# Minibinder design against a putative NrdI-like protein from Streptococcus

The target is a putative NrdI-like protein from Streptococcus, and the sequence used may cover only one domain.

Target sequence: MKVVFHTLTGQTKRFIQKLDLPSEAIVELSPVGQSPLLSEPFILILPTYNDNFDFVEDFLVENQTFCRGIIGIGNRNFGTDFCREARELSQEYHLPLLYELEFNGTEADINTVKGILRNES

The site is made mostly of target loops, including Thr7 to Gly10, Ser30 to Val32, Thr48 to Asn50, and Phe103 and Asn104. Helices contribute Gln11, Arg14, Asn77 and Phe78. The binder is a helical minibinder of 68 residues.

Starting binder sequence: GLSEERKVQLLEFFKILKKHSSVFKNVPVDISAEDFLRLVIASPEMKKAFIMLDDGEFLKELEEELYN

Predicted complex (target, then binder):
């Protein structure tokens, strides 16, 4: 099982580092450069920040058959924008919205996401 | 000083801050990344608003990099 993510400020990356995954299981998407092509199952972990998801959508066009679901990261100070990227992509691509968490995650968030990664393998 | 990557990250986050917090409304859109960071560090109000939309670690990393 791979984890695919992007981040602006490093908040999403700091959460993922707490999952204690092998480095080869972690794939960072960038708005610059070529979209990766995956050949195995993955979970997509997304921040709240961007109104423009074009590079994530480009990735999903090529890889969505391996995507097992989406996790959103944000915080409630965003109001109605909280986890908007994850929620909109879940609806548009008919992918499960598996979990939502705030900031770089609590111990309970870490344990929940580790469980998701095991169950969706 | 800040690397070019950090300057880009900070200026993109500044757009998000202006969208979601009135504290940054009157900060010029053409401010340099390093000048913006110095403004945030010097202002308890701006620092608070900055970390309310992030986990606080980004600002710590930026401050360390600016002064190293």
């Amino acid at each position: 099982m791979k984890v695919v993510f992007h981040t602006l400020t490093g908040q999403t990356k700091r959460f993922i580092q707490k999952l204690d995954l092998p480095s080869e299981a972690i794939v960072e998407l960038s708005p610059v450069g070529q979209s990766p092509l995956l050949s195995e199952p993955f979970i997509l972990i997304l921040p709240t920040y961007n109104d423009n998801f074009d590079f994530v959508e480009d990735f999903l066009v090529e890889n969505q058959t391996f995507c097992r679901g989406i996790i959103g990261i944000g915080n409630r100070n965003f109001g109605t924008d909280f986890c908007r990227e994850a929620r909109e992509l879940s609806q548009e691509y008919h992918l499960p919205l598996l979990y939502e968490l705030e900031f770089n995650g609590t111990e309970a968030d870490i344990n929940t996401v580790k469980g998701i990664l095991r169950n969706e393998s | 000083g800040l690397s070019e990557e950090r300057k880009v990250q900070l200026l993109e986050f500044f757009k998000i801050l202006k969208k979601h917090s009135s504290v940054f409304k009157n900060v010029p859109v053409d401010i340099s990344a390093e000048d913006f960071l110095r403004l945030v560090i010097a202002s308890p109000e701006m620092k608070k608003a900055f970390i309310m939309l992030d986990d606080g670690e980004f600002l710590k990393e930026l401050e360390e990099e600016l002064y190293n």

All structures and binding effects described here are computed predictions, not measurements. Each step makes one replacement in the best design so far and is compared with that design.

## Step 1: F58S

Once the F58S variant is adopted, the binder is predicted to bind the target more tightly. Phe58, in the binder's fourth helix, rests against target Thr9. Serine keeps that contact and adds hydrogen bonds to Thr9, including its backbone, and to target Arg14. Binder Arg6 also gains a hydrogen bond to the Thr9 backbone, while binder Asp54 loses its salt bridge to Arg14. A small side chain probably fits beside this loop more easily than a ring. F58S is carried forward.

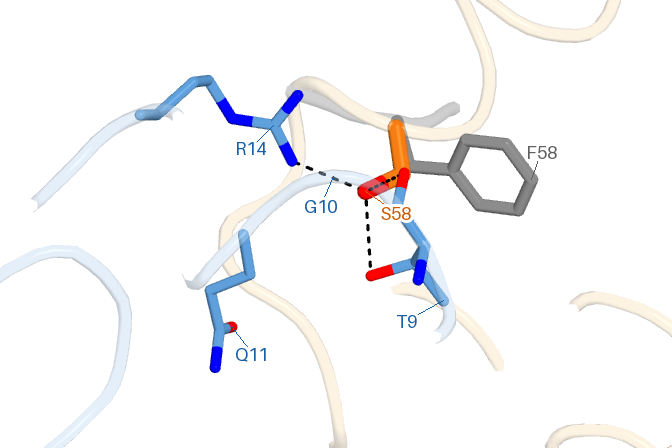
F58S beside target Thr9, Gly10, Gln11 and Arg14, with the old side chain in gray, the new one in orange and target residues in blue. Dashes in these pictures mark polar contacts in a single prediction; only those that persist from model to model count as bonds in the text.

## Step 2: E12Y

E12Y likely favors complex formation, according to the prediction. Glu12, in the binder's first helix, only grazes target Leu8, Asn50 and Asn52. Tyrosine lies against target Leu8, Pro31 and Phe53, and binder Gln9 also comes to touch Pro31. These nonpolar residues plausibly suit an aromatic ring better than a carboxylate, which is costly to remove from water. The best design so far is now E12Y/F58S.

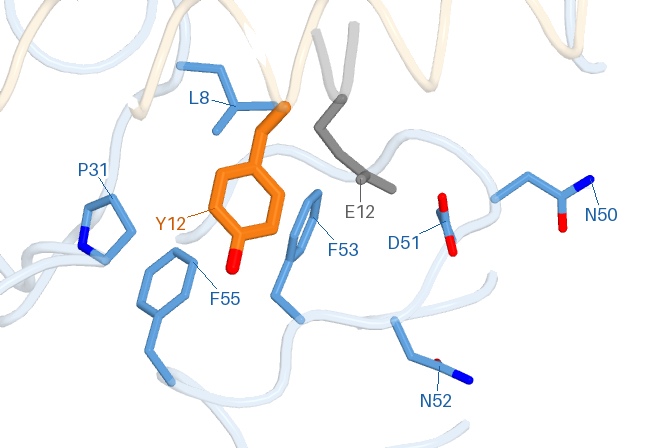
E12Y among target residues including Leu8, Pro31, Asn50 and Phe53.

## Step 3: F13V

With F13V, the modelled binder appears to bind the target much less tightly. Phe13, in the first helix, touches target Leu8, Thr9 and Tyr49, whereas valine reaches only Leu8. Binder Leu53 picks up contacts with Tyr49, but binder Met52 loses its backbone hydrogen bond to target Asn77. Valine is probably too short to fill the space the ring occupies, so Phe13 stays.

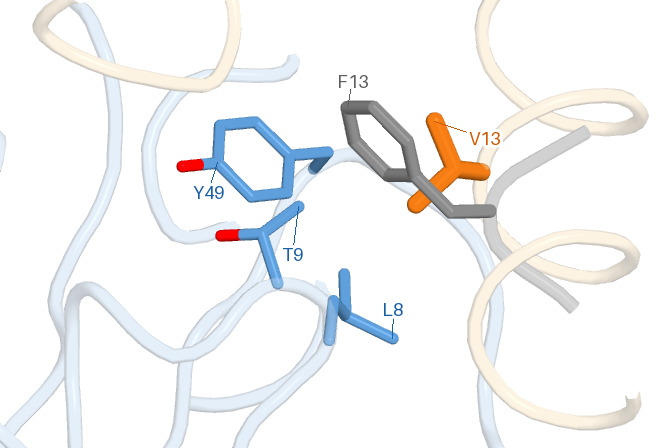
F13V with target Leu8, Thr9 and Tyr49.

## Step 4: L10Q

Once L10Q is introduced, the binder is expected to bind the target far more loosely. Leu10, in the first helix, has only slight contact with target Leu8. Glutamine forms a hydrogen bond to the Leu8 backbone, while binder Arg6 loses its bond to target Thr9 and binder Glu61 no longer lies against target Arg14. These changes do not clearly explain so large an effect. Leucine may help hold the binder's own helices in place, and it is retained.

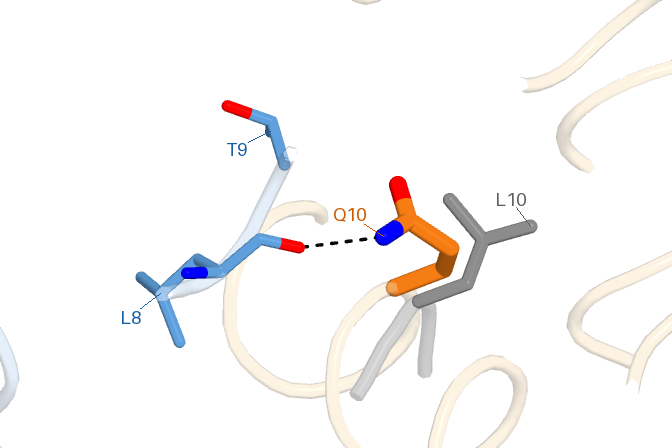
L10Q near target Leu8 and Thr9.

## Step 5: E61D

E61D likely disfavors complex formation, and the predicted effect is large. Glu61, in the fourth helix, lies along target Arg14 and forms a salt bridge with it. Aspartate has the same charge but is one methylene shorter, and it hardly reaches the arginine. Binder Asp55 also loses its hydrogen bond to target Asn104. A negative charge seems useful here only if it extends far enough, and Glu61 is kept.

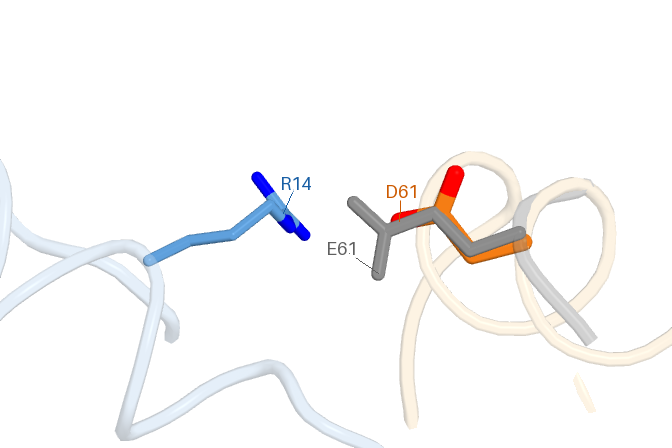
E61D and target Arg14.

## Step 6: S58K

With S58K, the binder appears to bind the target much less tightly in the prediction. Binder Ser58 hydrogen bonds to target Thr9 and Arg14. The lysine variant cannot be placed reliably on the target, so its contacts are unknown. A long, positive side chain could crowd the Thr9 loop and be repelled by Arg14. The replacement is dropped.

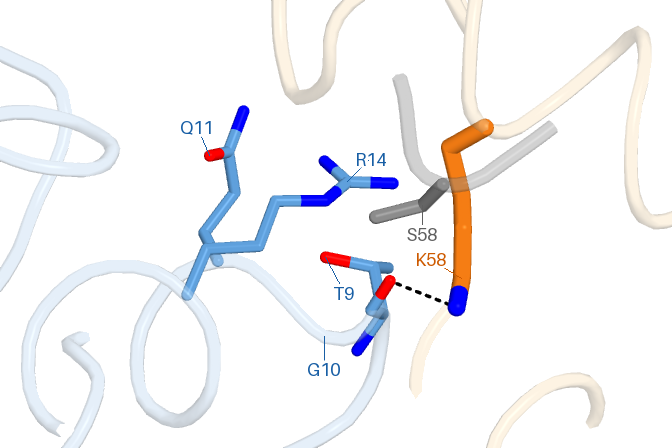
S58K with target Thr9, Gly10, Gln11 and Arg14.

## Step 7: D55E

Once the binder carries D55E, its predicted binding is far looser. Asp55, in the loop before the fourth helix, touches target Gln11 and Phe103, forms a salt bridge with Arg14 and hydrogen bonds to Asn104. Glutamate keeps the Phe103 contact and a hydrogen bond from the binder backbone to Gln11, but loses the links to Arg14 and Asn104. The extra length probably puts the carboxylate out of position. The best design so far remains E12Y/F58S.

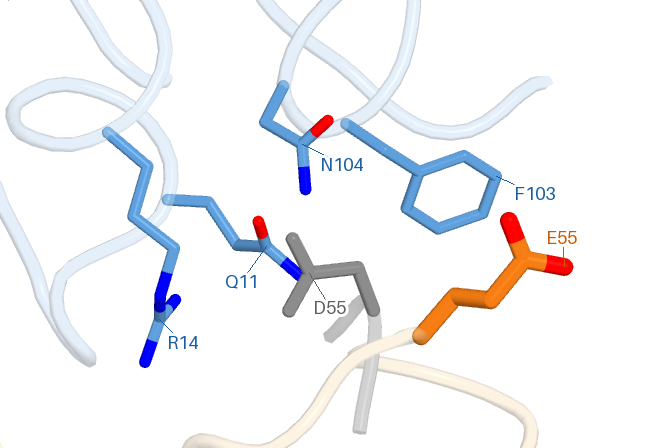
D55E among target Gln11, Arg14, Phe103 and Asn104.

## Step 8: S58A

S58A likely favors complex formation, by a wide predicted margin. Alanine gives up the hydrogen bonds of binder Ser58 to target Thr9 and Arg14 and simply sits against Thr9. In the first helix, Gln9 gains contact with target Thr7. Binder Tyr12 trades its contact with target Pro31 for one with Tyr49, to which its backbone now hydrogen bonds.

Across phenylalanine, serine, lysine and alanine, small size seems to matter more at position 58 than hydrogen bonding. Alanine also favors helices more than serine does, which may help. The best design so far becomes E12Y/F58A, named relative to the start.

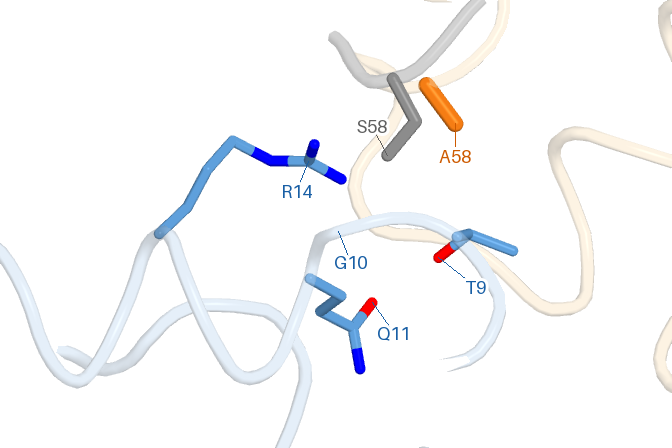
S58A next to target Thr9, Gly10, Gln11 and Arg14.

## Step 9: I16E

With I16E, the binder appears to bind the target much less tightly, as modelled. Ile16, in the first helix, sits against target Tyr49, Asn50 and Phe78. Glutamate adds a hydrogen bond to the Asn50 backbone, but loses Phe78 and brings a negative charge close to target Asp51. Binder Lys19 also loses its salt bridge to target Asp81. Repulsion and the loss of nonpolar contact probably outweigh the new bond, and Ile16 stays.

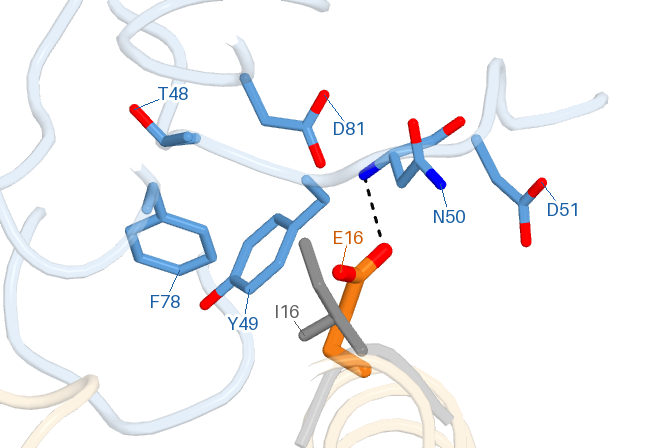
I16E with nearby target residues including Tyr49, Asn50, Asp51 and Phe78.

## Step 10: R6E

Once R6E is in place, the binder is computed to bind the target far more loosely. Arg6, in the first helix, now only brushes target Leu8, Thr9 and Gly10, and glutamate makes no consistent contact. The binder shifts on the target: its Tyr12 leaves target Tyr49, and its Glu5 loses a hydrogen bond to target Ser30. The charge reversal may act indirectly, since arginine's own contacts are too slight to explain the result. Arg6 is retained.

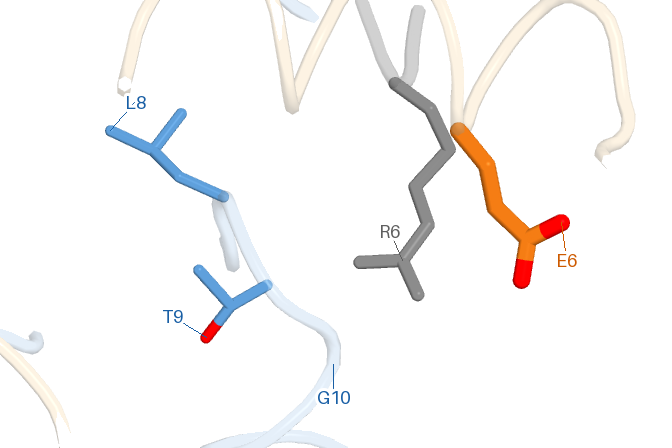
R6E near target Leu8, Thr9 and Gly10.

## Step 11: E61Q

E61Q is predicted to disfavor complex formation strongly. Glutamine matches the length of binder Glu61 and still lies along target Arg14, but a neutral hydrogen bond takes the place of the salt bridge. No other contacts change. Together with E61D, this suggests that the position needs both reach and negative charge, so Glu61 stays.

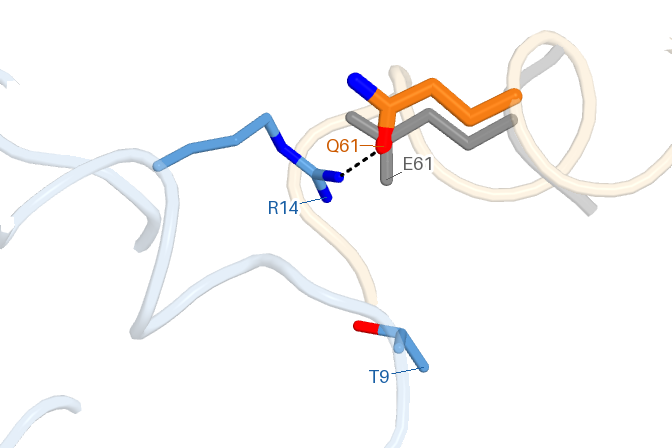
E61Q with target Thr9 and Arg14.

## Step 12: Y12Q

With Y12Q, predicted binding to the target appears much weaker. Glutamine still touches target Leu8 and Phe53, but loses both the contact and the backbone hydrogen bond that binder Tyr12 makes with target Tyr49. Farther along the helix, Lys19 and His20 lose their polar links to target Asp81. Glutamate and glutamine each fare worse than tyrosine here, which points to the ring as the useful feature. Tyr12 is kept.

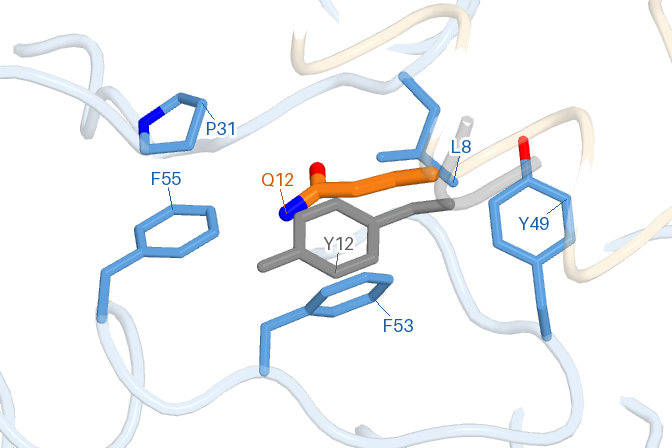
Y12Q among target residues including Leu8, Pro31, Tyr49 and Phe53.

## Step 13: K15F

Once K15F is made, the binder is expected to hold the target far more loosely. Lys15, in the first helix, makes only glancing contact with target Tyr49, and phenylalanine finds no stable partner. Binder Tyr12 swaps Tyr49 for target Pro31, and binder Gln9 loses its contact with target Thr7. The ring may unsettle the helix's position while adding nothing, though the contacts leave the cause unclear. Lys15 stays.

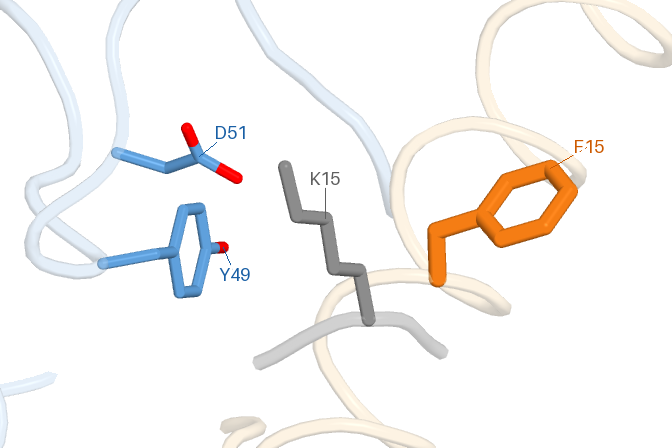
K15F near target Tyr49 and Asp51.

## Step 14: F13Y

F13Y likely disfavors complex formation, with a large predicted penalty. Binder Phe13 rests on target Leu8 and Thr9, and the tyrosine variant yields no trustworthy bound arrangement. The added hydroxyl may lack room or a hydrogen-bonding partner. Given the F13V result, the position seems to need a side chain that is both large and nonpolar. Phe13 is retained.

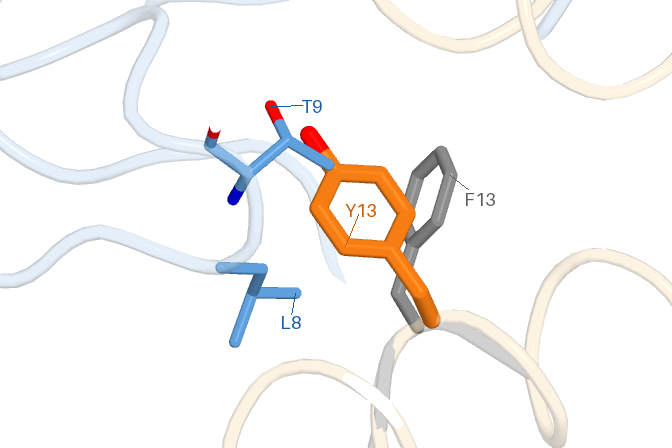
F13Y, with the variant laid onto the earlier design's pose, beside target Leu8 and Thr9.

## Step 15: D55N

With D55N, the modelled binder appears to hold the target much less tightly. Asparagine is about the size of binder Asp55 but uncharged. It keeps the backbone hydrogen bond to target Gln11 and the contact with Phe103, yet loses the Arg14 salt bridge and the Asn104 hydrogen bond. D55E loses the same links, suggesting that they depend on both short length and charge. Asp55 stays.

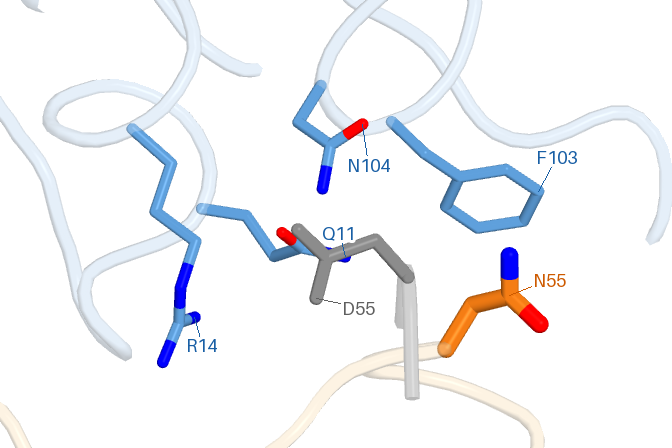
D55N among target Gln11, Arg14, Phe103 and Asn104.

## Step 16: L10R

Once L10R is introduced, the binder is predicted to bind far more loosely. Binder Leu10 scarcely meets target Leu8, and the arginine variant has no dependable position on the target. Both polar replacements here fare poorly, which fits a role for leucine within the binder's fold but does not establish it. The replacement is dropped.

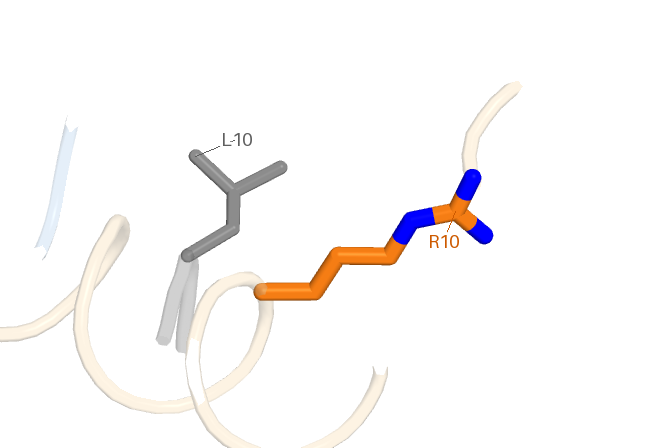
L10R, with the variant laid onto the earlier design's pose and no target residue close enough to be drawn.

## Overall best design

The best design is E12Y/F58A, reached through steps 1, 2 and 8. It is predicted to bind much more tightly than the starting design, and its interface is modelled with confidence.

Final binder sequence: GLSEERKVQLLYFFKILKKHSSVFKNVPVDISAEDFLRLVIASPEMKKAFIMLDDGEALKELEEELYN

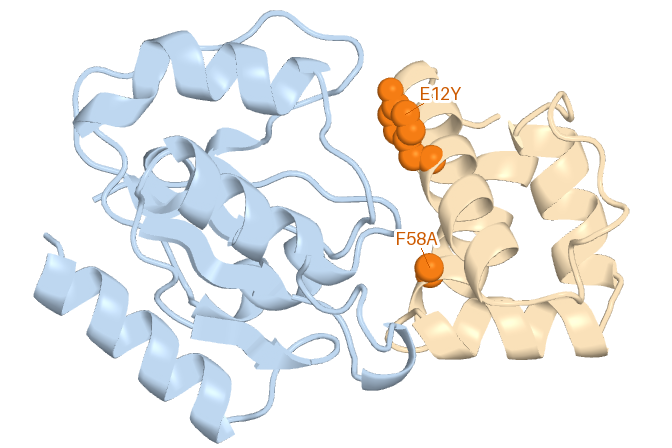
The whole final complex, with the target in pale blue, the binder in pale orange and the side chains that differ from the start as orange spheres.

## What this target wants from a binder

The predictions favor large nonpolar or aromatic side chains along the binder's first helix. Tyr12 covers target Leu8, Tyr49 and Phe53, Phe13 meets Leu8 and Thr9, and Ile16 reaches Tyr49 and Phe78. Binder Lys19, His20, Met52 and Leu53 extend the interface around target Asn77, Phe78 and Asp81, but no step tests them.

Around target Arg14, the predictions favor acids of the right length: aspartate at binder position 55 and glutamate at 61. Between them, position 58 does best with a small side chain against target Thr9, with alanine ahead of serine.

The predictions argue against bulk at binder position 58, neutralizing or resizing either acid, glutamate or glutamine at 12, an acid at 16, and shrinking Phe13 or adding a hydroxyl to it. They also favor keeping binder Arg6, Leu10 and Lys15, although these make little direct contact. A new hydrogen bond is not enough on its own, since L10Q and I16E each add one and are predicted to bind far more weakly.